User: The target is a bacterial CatB-related O-acetyltransferase.

Target sequence: MQLVDLLFYKVDDWFSLYPFVEVITDAYIGKEDTVIGDGAWIGMRAMIMPGITIGEGAIIASGAVVTKNVAPYTIVAGNPAQLVKTRFAQQIIDDLLALQLYEWPTDKFTKLQAFICAADIDILVEQALKYDLEHE

Starting nanobody, numbered sequentially like the target: DVQLVESGGGLVQPGGSLRLSCAASESVFSNSIFAWYRQGPGEQRELVAVIRTSGRTKYADSVKGRFTISRDNAKNMVYLLMSNLRPEDTAVYYCNRPAGSPWGQGTQVTVSS

Predicted complex (target, then binder):
Amino acid sequence: MQLVDLLFYKVDDWFSLYPFVEVITDAYIGKEDTVIGDGAWIGMRAMIMPGITIGEGAIIASGAVVTKNVAPYTIVAGNPAQLVKTRFAQQIIDDLLALQLYEWPTDKFTKLQAFICAADIDILVEQALKYDLEHE
Amino acid sequence: DVQLVESGGGLVQPGGSLRLSCAASESVFSNSIFAWYRQGPGEQRELVAVIRTSGRTKYADSVKGRFTISRDNAKNMVYLLMSNLRPEDTAVYYCNRPAGSPWGQGTQVTVSS
């Protein structure tokens, strides 16, 4: 099971793909805004300092203390949090960012979720482009 | 606010060549995937060529070996070099990206003897 499969493992449970930005946006108080990118996973009891950006699709391990910005589709852990690894090869990360998949209407995301879970970026890109032909 | 403008179309004889251009604003060009589409008379728009962020390309079977998609990041341009054109390549050609931009006016390519 690849990390791509883990990110999209719960394709029928969209909770894991959408909600963290809305849950966390009210957490910053009286300072620079902390921004949580779409699709980010925040582990239990993680602490994120004010003014931090958590990139799209990043994973913050449980108990981590995040003191620096976290790049998209990376895993960080510890206190202070350090890079553990990227979730995917950089070319795949670049294409995922270029798809802007979290900006898609819910309809598009739902219809293409099987391709998101297939862990084949080439097919996902093609199907996303073809979807736009049908839904101008 | 993403703007894509197609140009370079025209009238050409069968077997001829044209290079289409797609100008993109700087704000969308970095880390983008681009595609060329075409719509023939009375037909639905179809995907013709794709260029990935890495520079990898893929083509519809009908144009493979004759068309080449490329990009120039410094100029914020995407190109479609069309060679050995056939009457069935007659269409309005459009560029777009997967995040979706409003379709431009396109650029007409007409291949006739």

Reply: All structures here, and all verdicts on whether binding rises, falls or holds, are computed rather than measured.

User: Is the nanobody mutant Arg52Phe/Gly100Pro predicted to bind worse than the starting design?

Reply: No, better, and it becomes the baseline. In CDR2, Phe52 gives up arginine's salt bridges to the target's Asp95 and Asp122 but still packs against both and Val125. The binder's Arg56 picks up the Asp95 bridge, perhaps compensating. In CDR3, Pro100 rests on target Asp132, which glycine only grazed. Either edit could be responsible.

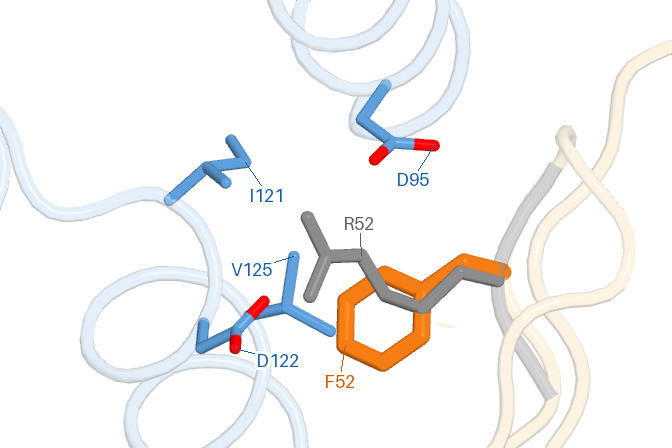
Arg52Phe near Asp95, Asp122 and Val125, with the old side chain gray, the new one orange and target residues blue. Throughout, dashed lines are the polar contacts of just the one model drawn; the text goes by what most predictions agree on, which may be fewer bonds.

User: Is Ile33Glu/Pro98Tyr a predicted improvement over the baseline?

Reply: No, a large step backward, with no reliable pose. CDR1's Ile33 lay against target Asp95, Ala98 and Val125, and CDR3's Pro98 against Leu99 and Leu129. A charge or a bulky ring may fit poorly on this largely nonpolar patch.

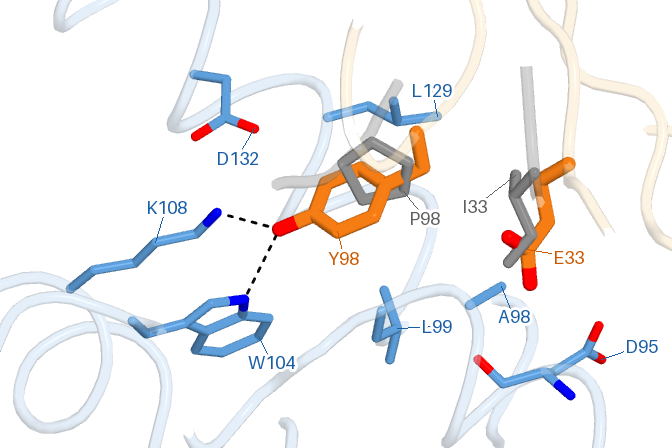
Ile33Glu/Pro98Tyr near target Asp95, Leu99 and Leu129.

User: Claim: Thr53Val/Pro98Ala is a better binder in the model. Agree or disagree?

Reply: Agree, and both edits are kept. In CDR2, Val53 loses threonine's side-chain hydrogen bond to target Asp95 but keeps the backbone one. The binder's new Ala98 only brushes the target and drops proline's backbone bond to Lys108. These losses don't explain the gain.

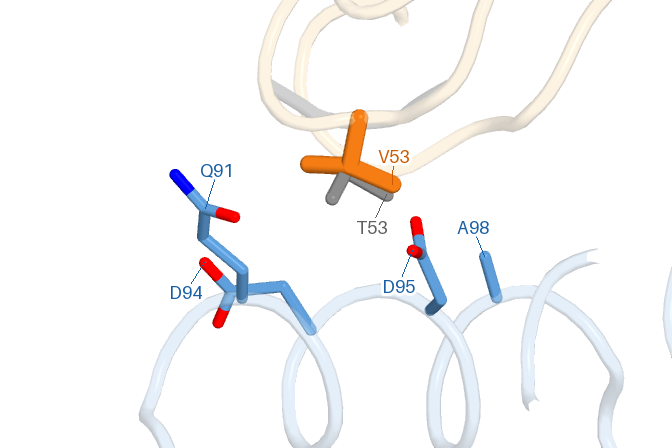
Thr53Val near target Asp94 and Asp95.

User: Is Phe52Pro/Pro100Val expected to bind worse?

Reply: Yes, worse. Phe52 covered target Asp95, Asp122 and Val125, whereas proline hardly reaches Asp95. Val100 has no stable contact, and the binder's Arg56 loses its Asp95 bridge. Position 52 probably needs a longer reach.

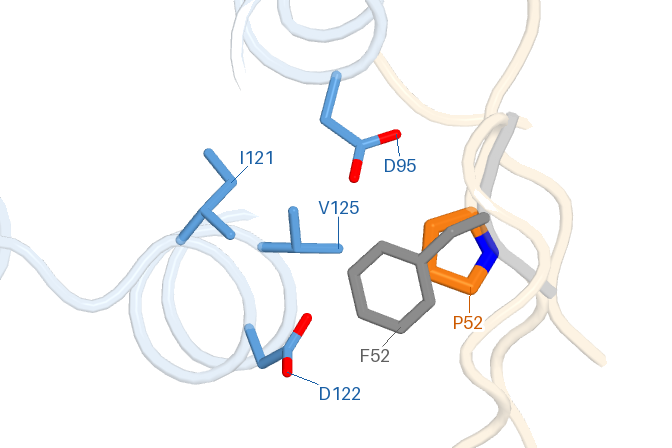
Phe52Pro near target Asp95, Asp122 and Val125.

User: Does Ile33Arg/Ser54Gln improve predicted binding?

Reply: No, it falls sharply, and no convincing complex forms. CDR2's Ser54 touched target Gln91, while Ile33 sat on Ala98 and Val125. That nonpolar spot may reject arginine's long, charged chain, though neither edit is tested alone.

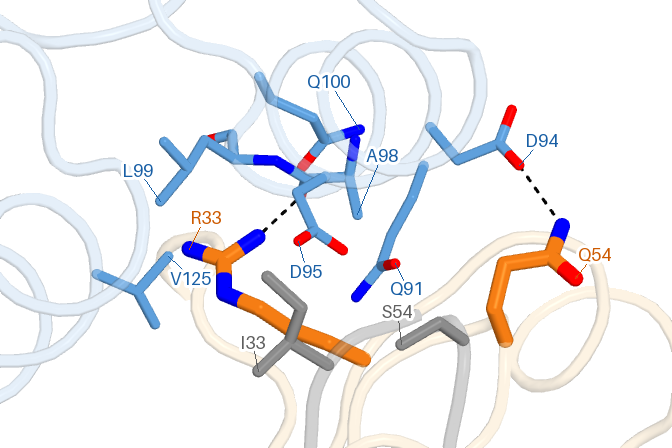
Ile33Arg/Ser54Gln near target Gln91, Asp95 and Val125.

User: I claim Val53Lys/Arg56His is predicted to bind better. Agreed?

Reply: No, far worse. Lys53 keeps valine's contacts but forms no salt bridge with the nearby target acids. In CDR2, His56 replaces arginine's bridges to target Asp95 and Asp122 with a hydrogen bond to Asp122. Histidine is mostly uncharged, so lost attraction is a plausible cause.

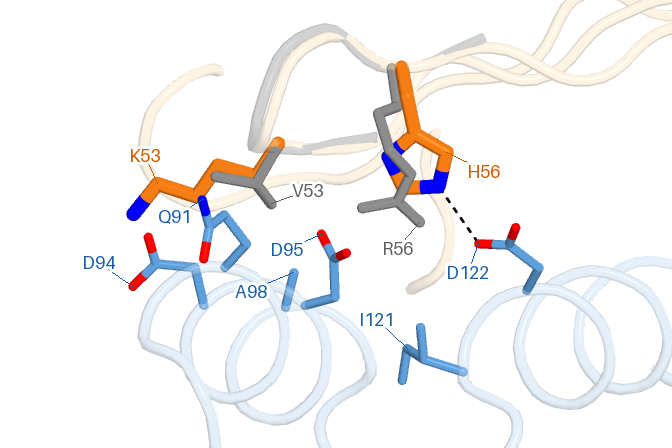
Val53Lys/Arg56His near target Asp94, Asp95 and Asp122.

User: Will Ser32Phe/Ala35Tyr weaken predicted binding?

Reply: No, it's about equal, and the baseline stays. In CDR1, Phe32 skims the target much as serine did, while Tyr35 packs against Leu129, which alanine scarcely reached. The binder's Arg45 gains hydrogen bonds to the target backbone, but its Pro100 leaves Asp132, so the changes may cancel.

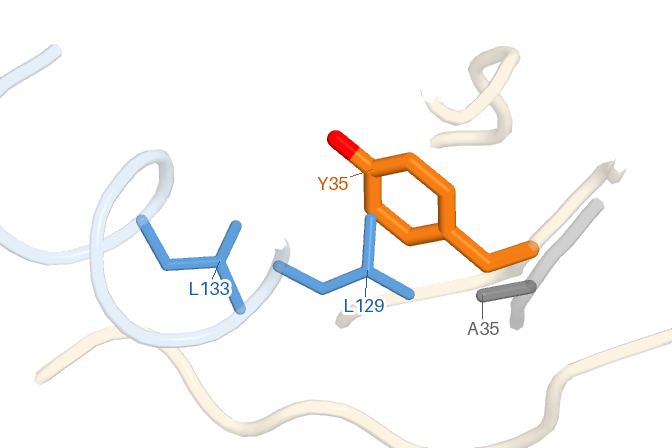
Ala35Tyr near target Leu129 and Leu133.

User: Is Phe34Val/Phe52Arg an improvement in the model?

Reply: No, it's on par and isn't kept. CDR1 position 34 has no lasting target contact either way. Arg52 regains its bridges to target Asp95 and Asp122, while the binder's Arg56 loses its own to Asp95. The two arginines may be sharing one job.

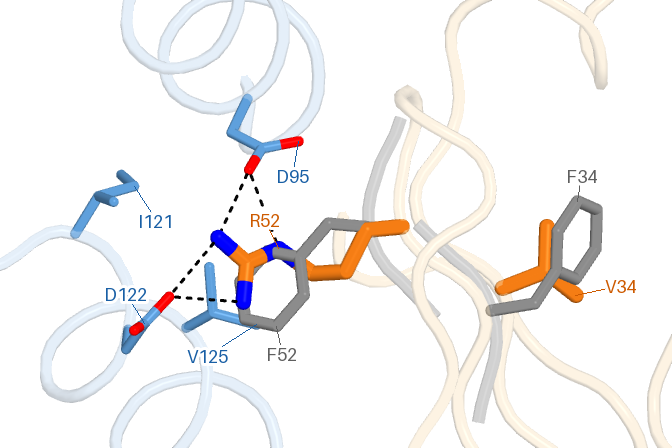
Phe34Val/Phe52Arg, with target Asp95, Asp122 and Val125.

User: Claim: Ile33Tyr/Pro100Tyr has stronger predicted binding. Agree or disagree?

Reply: Disagree; it's much weaker. Tyr33 keeps isoleucine's contacts, adding target Leu99 and a hydrogen bond to Asp95's backbone. Tyr100 leaves target Asp132 for glancing contacts around Trp104, and the binder's Ala99 loses Gln100. The rings may disturb the fit, but the contacts hardly explain so large a drop.

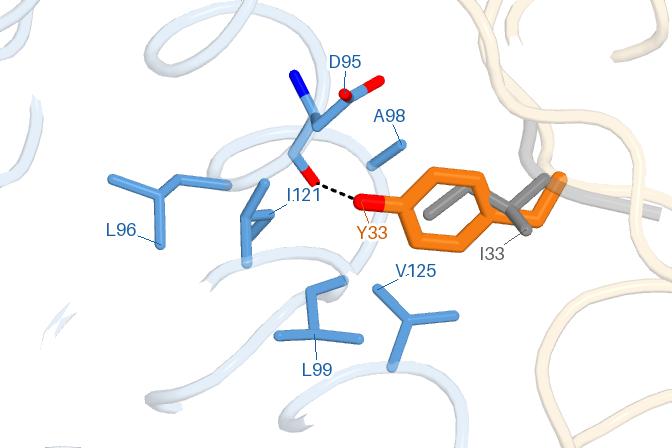
Ile33Tyr near target Asp95, Leu99 and Val125.

User: Should Ile33Leu/Lys58Arg bind worse, by prediction?

Reply: Yes, worse. Leu33 holds target Ala98 and Val125 but loses Asp95. In CDR2, Arg58 preserves lysine's salt bridge to target Glu126. Leucine is as greasy as isoleucine but branches differently, so shape may matter at 33.

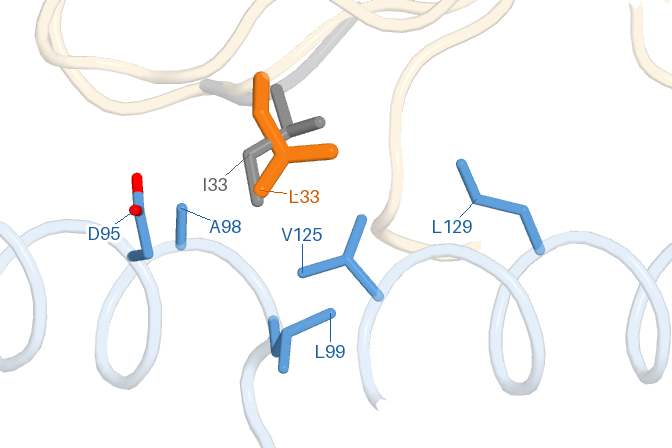
Ile33Leu near target Asp95, Ala98 and Val125.

User: Is Ile33Asn/Ala99Tyr a computed improvement?

Reply: No, a big step backward. In CDR3, Tyr99 adds target Trp104 to alanine's Gln100 contact. However, polar Asn33 makes only faint contact where isoleucine sat snugly, and the binder's Val50 and Phe52 lose Leu129 and Asp122 respectively. The central packing seems to loosen.

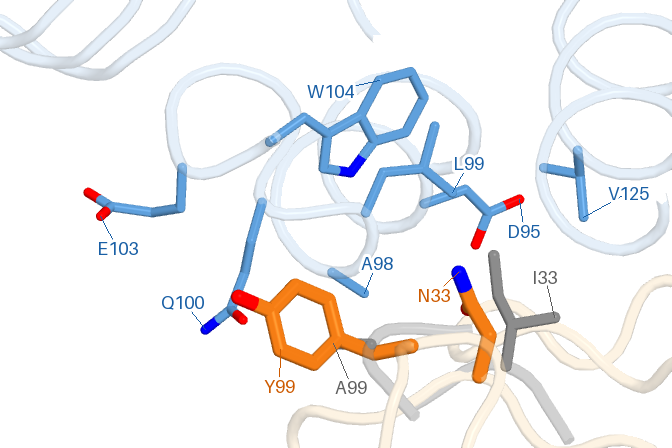
Ile33Asn/Ala99Tyr near target Leu99, Gln100 and Trp104.

User: Claim: Ser54Gln/Arg56Lys is expected to bind better. Do you agree?

Reply: Agree, and it becomes the baseline. Gln54 keeps serine's contact with target Gln91 and, being longer, reaches Asp94 for a hydrogen bond. Lys56 gives up the Asp95 bridge but keeps Asp122, which the binder's Lys58 now bridges too. Gln54's presence here suggests Arg33 caused the earlier Ile33Arg/Ser54Gln collapse.

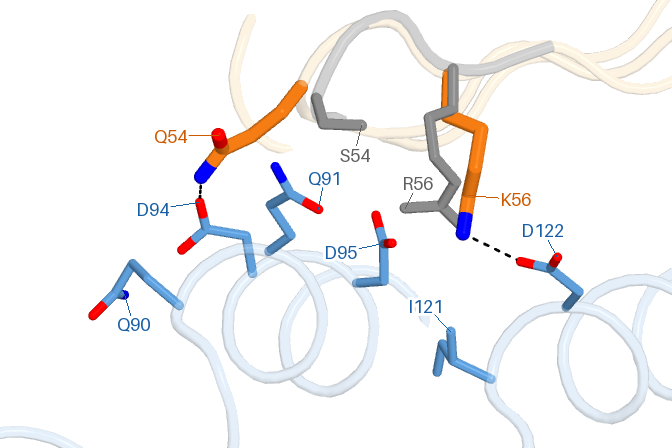
Ser54Gln/Arg56Lys near target Gln91, Asp94 and Asp122.

User: Is Lys58Arg/Pro100Arg going to lower predicted binding?

Reply: No, it's about equal, so the baseline stands. Arg58 bridges target Asp122 as lysine did. Arg100 keeps proline's packing and adds salt bridges to target Asp132 and Glu136, which may be too exposed to water to help. Arg58 being tolerated points toward Leu33 in the earlier Ile33Leu/Lys58Arg loss.

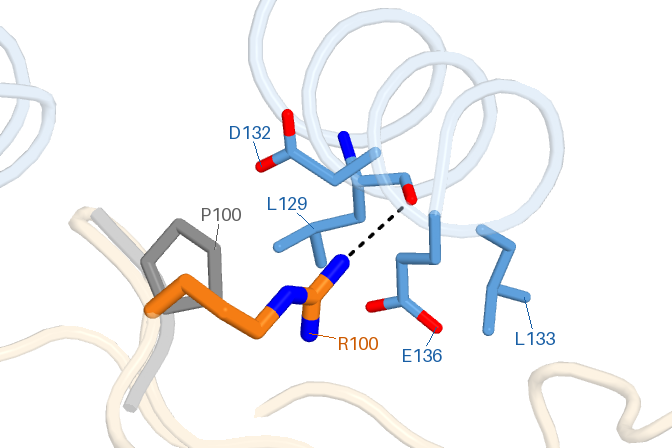
Pro100Arg near target Asp132 and Glu136.

User: Does the model rate Val53His/Gln54Leu an improvement?

Reply: No, a major setback. His53 still touches target Asp94 but loses valine's packing and backbone bond with Asp95. Leu54 stays on Gln91, but its side chain cannot hydrogen-bond to Asp94. Losing both anchors probably loosens CDR2.

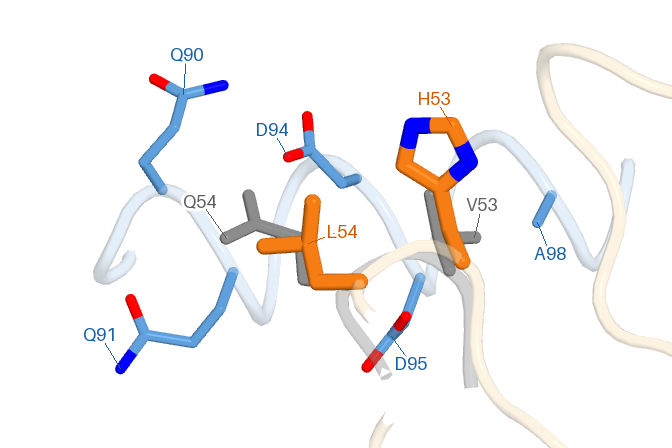
Val53His/Gln54Leu near target Gln91, Asp94 and Asp95.

User: Claim: Ile33Val/Val53Asp binds better, computationally. Agree or disagree?

Reply: Disagree; it's far worse, with no trustworthy pose. Val53 lay against target Asp94 and Asp95, which would likely repel an aspartate. The shorter Val33 may also underfill isoleucine's site on target Leu99 and Val125.

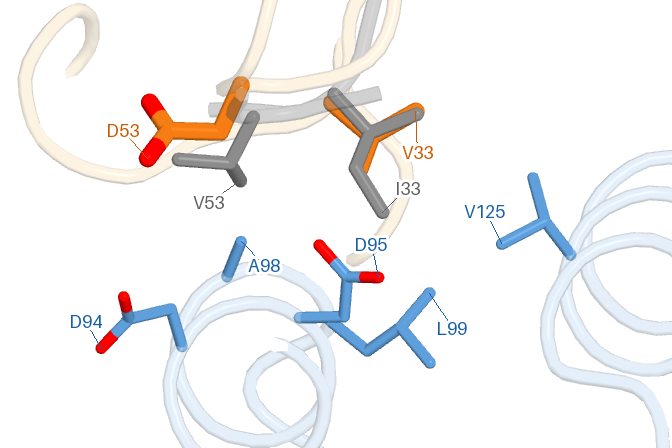
Ile33Val/Val53Asp near target Asp94, Asp95 and Val125.

User: Is Asn31Arg/Val50Met predicted to bind worse?

Reply: No, about equally, and it isn't carried forward. CDR1's Arg31, like asparagine, only grazes target Ala98. In CDR2, Met50 adds target Glu126 to valine's Leu129 contact, without evident benefit.

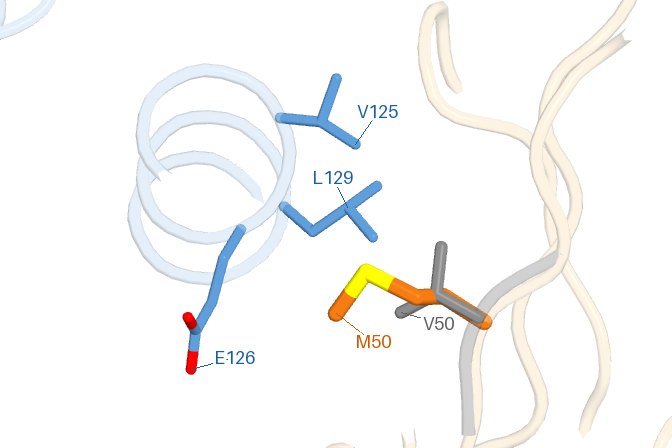
Val50Met near target Glu126 and Leu129.

User: Is Val50Phe/Pro100Lys a predicted improvement?

Reply: No, it's on par, leaving the baseline unchanged. Phe50 spreads from target Leu129 onto Val125 and Glu126. Lys100 packs on target Asp132 like proline and hydrogen-bonds to its backbone. Both sites seem to accept larger side chains without rewarding them.

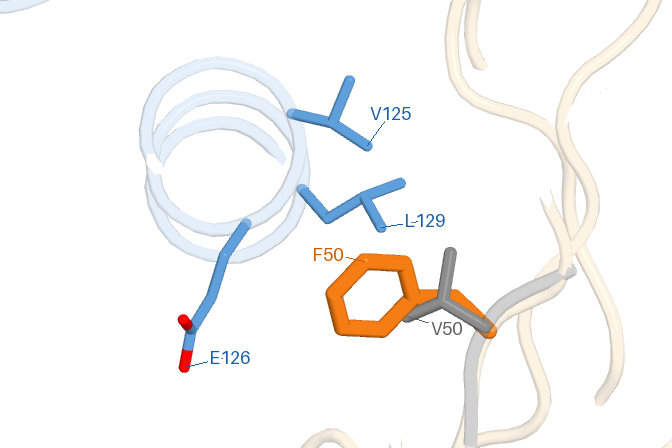
Val50Phe near target Val125, Glu126 and Leu129.

User: Which design is best overall?

Reply: The one carrying Arg52Phe/Thr53Val/Ser54Gln/Arg56Lys/Pro98Ala/Gly100Pro, which has a confidently modelled interface and is predicted to bind far better than the start.

Final sequence: DVQLVESGGGLVQPGGSLRLSCAASESVFSNSIFAWYRQGPGEQRELVAVIFVQGKTKYADSVKGRFTISRDNAKNMVYLLMSNLRPEDTAVYYCNRAAPSPWGQGTQVTVSS

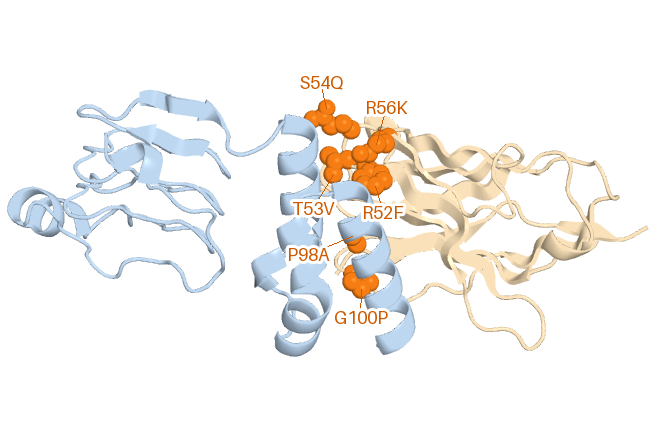
The whole final complex, with the target pale blue, the binder pale orange and side chains that differ from the start as orange spheres.

User: What does this target want from a binder?

Reply: The predictions favor nonpolar packing on its helices, bordered by partners for its acids, though paired edits make each position's role an inference. Binder Ile33 fits target Asp95, Ala98, Leu99 and Val125, and every mutant replacing it fares worse. Binder Leu47 and Val50 cover target Leu129, while framework Tyr37, Arg45 and Trp103 meet Leu133.

In CDR2, they favor phenylalanine or arginine at 52 to reach target Val125, compact valine at 53 with its backbone bonded to Asp95, glutamine at 54 for Asp94, and positive charges at 56 and 58 for Asp122. In CDR3, small alanine suits 98, and proline, arginine or lysine at 100 can meet target Asp132.

They argue against proline at 52, charged or bulky residues at 53, and giving up the hydrogen bond at 54 or the charge at 56. Extra bulk at 35 or 50 and extra salt bridges at 100 bring no predicted gain.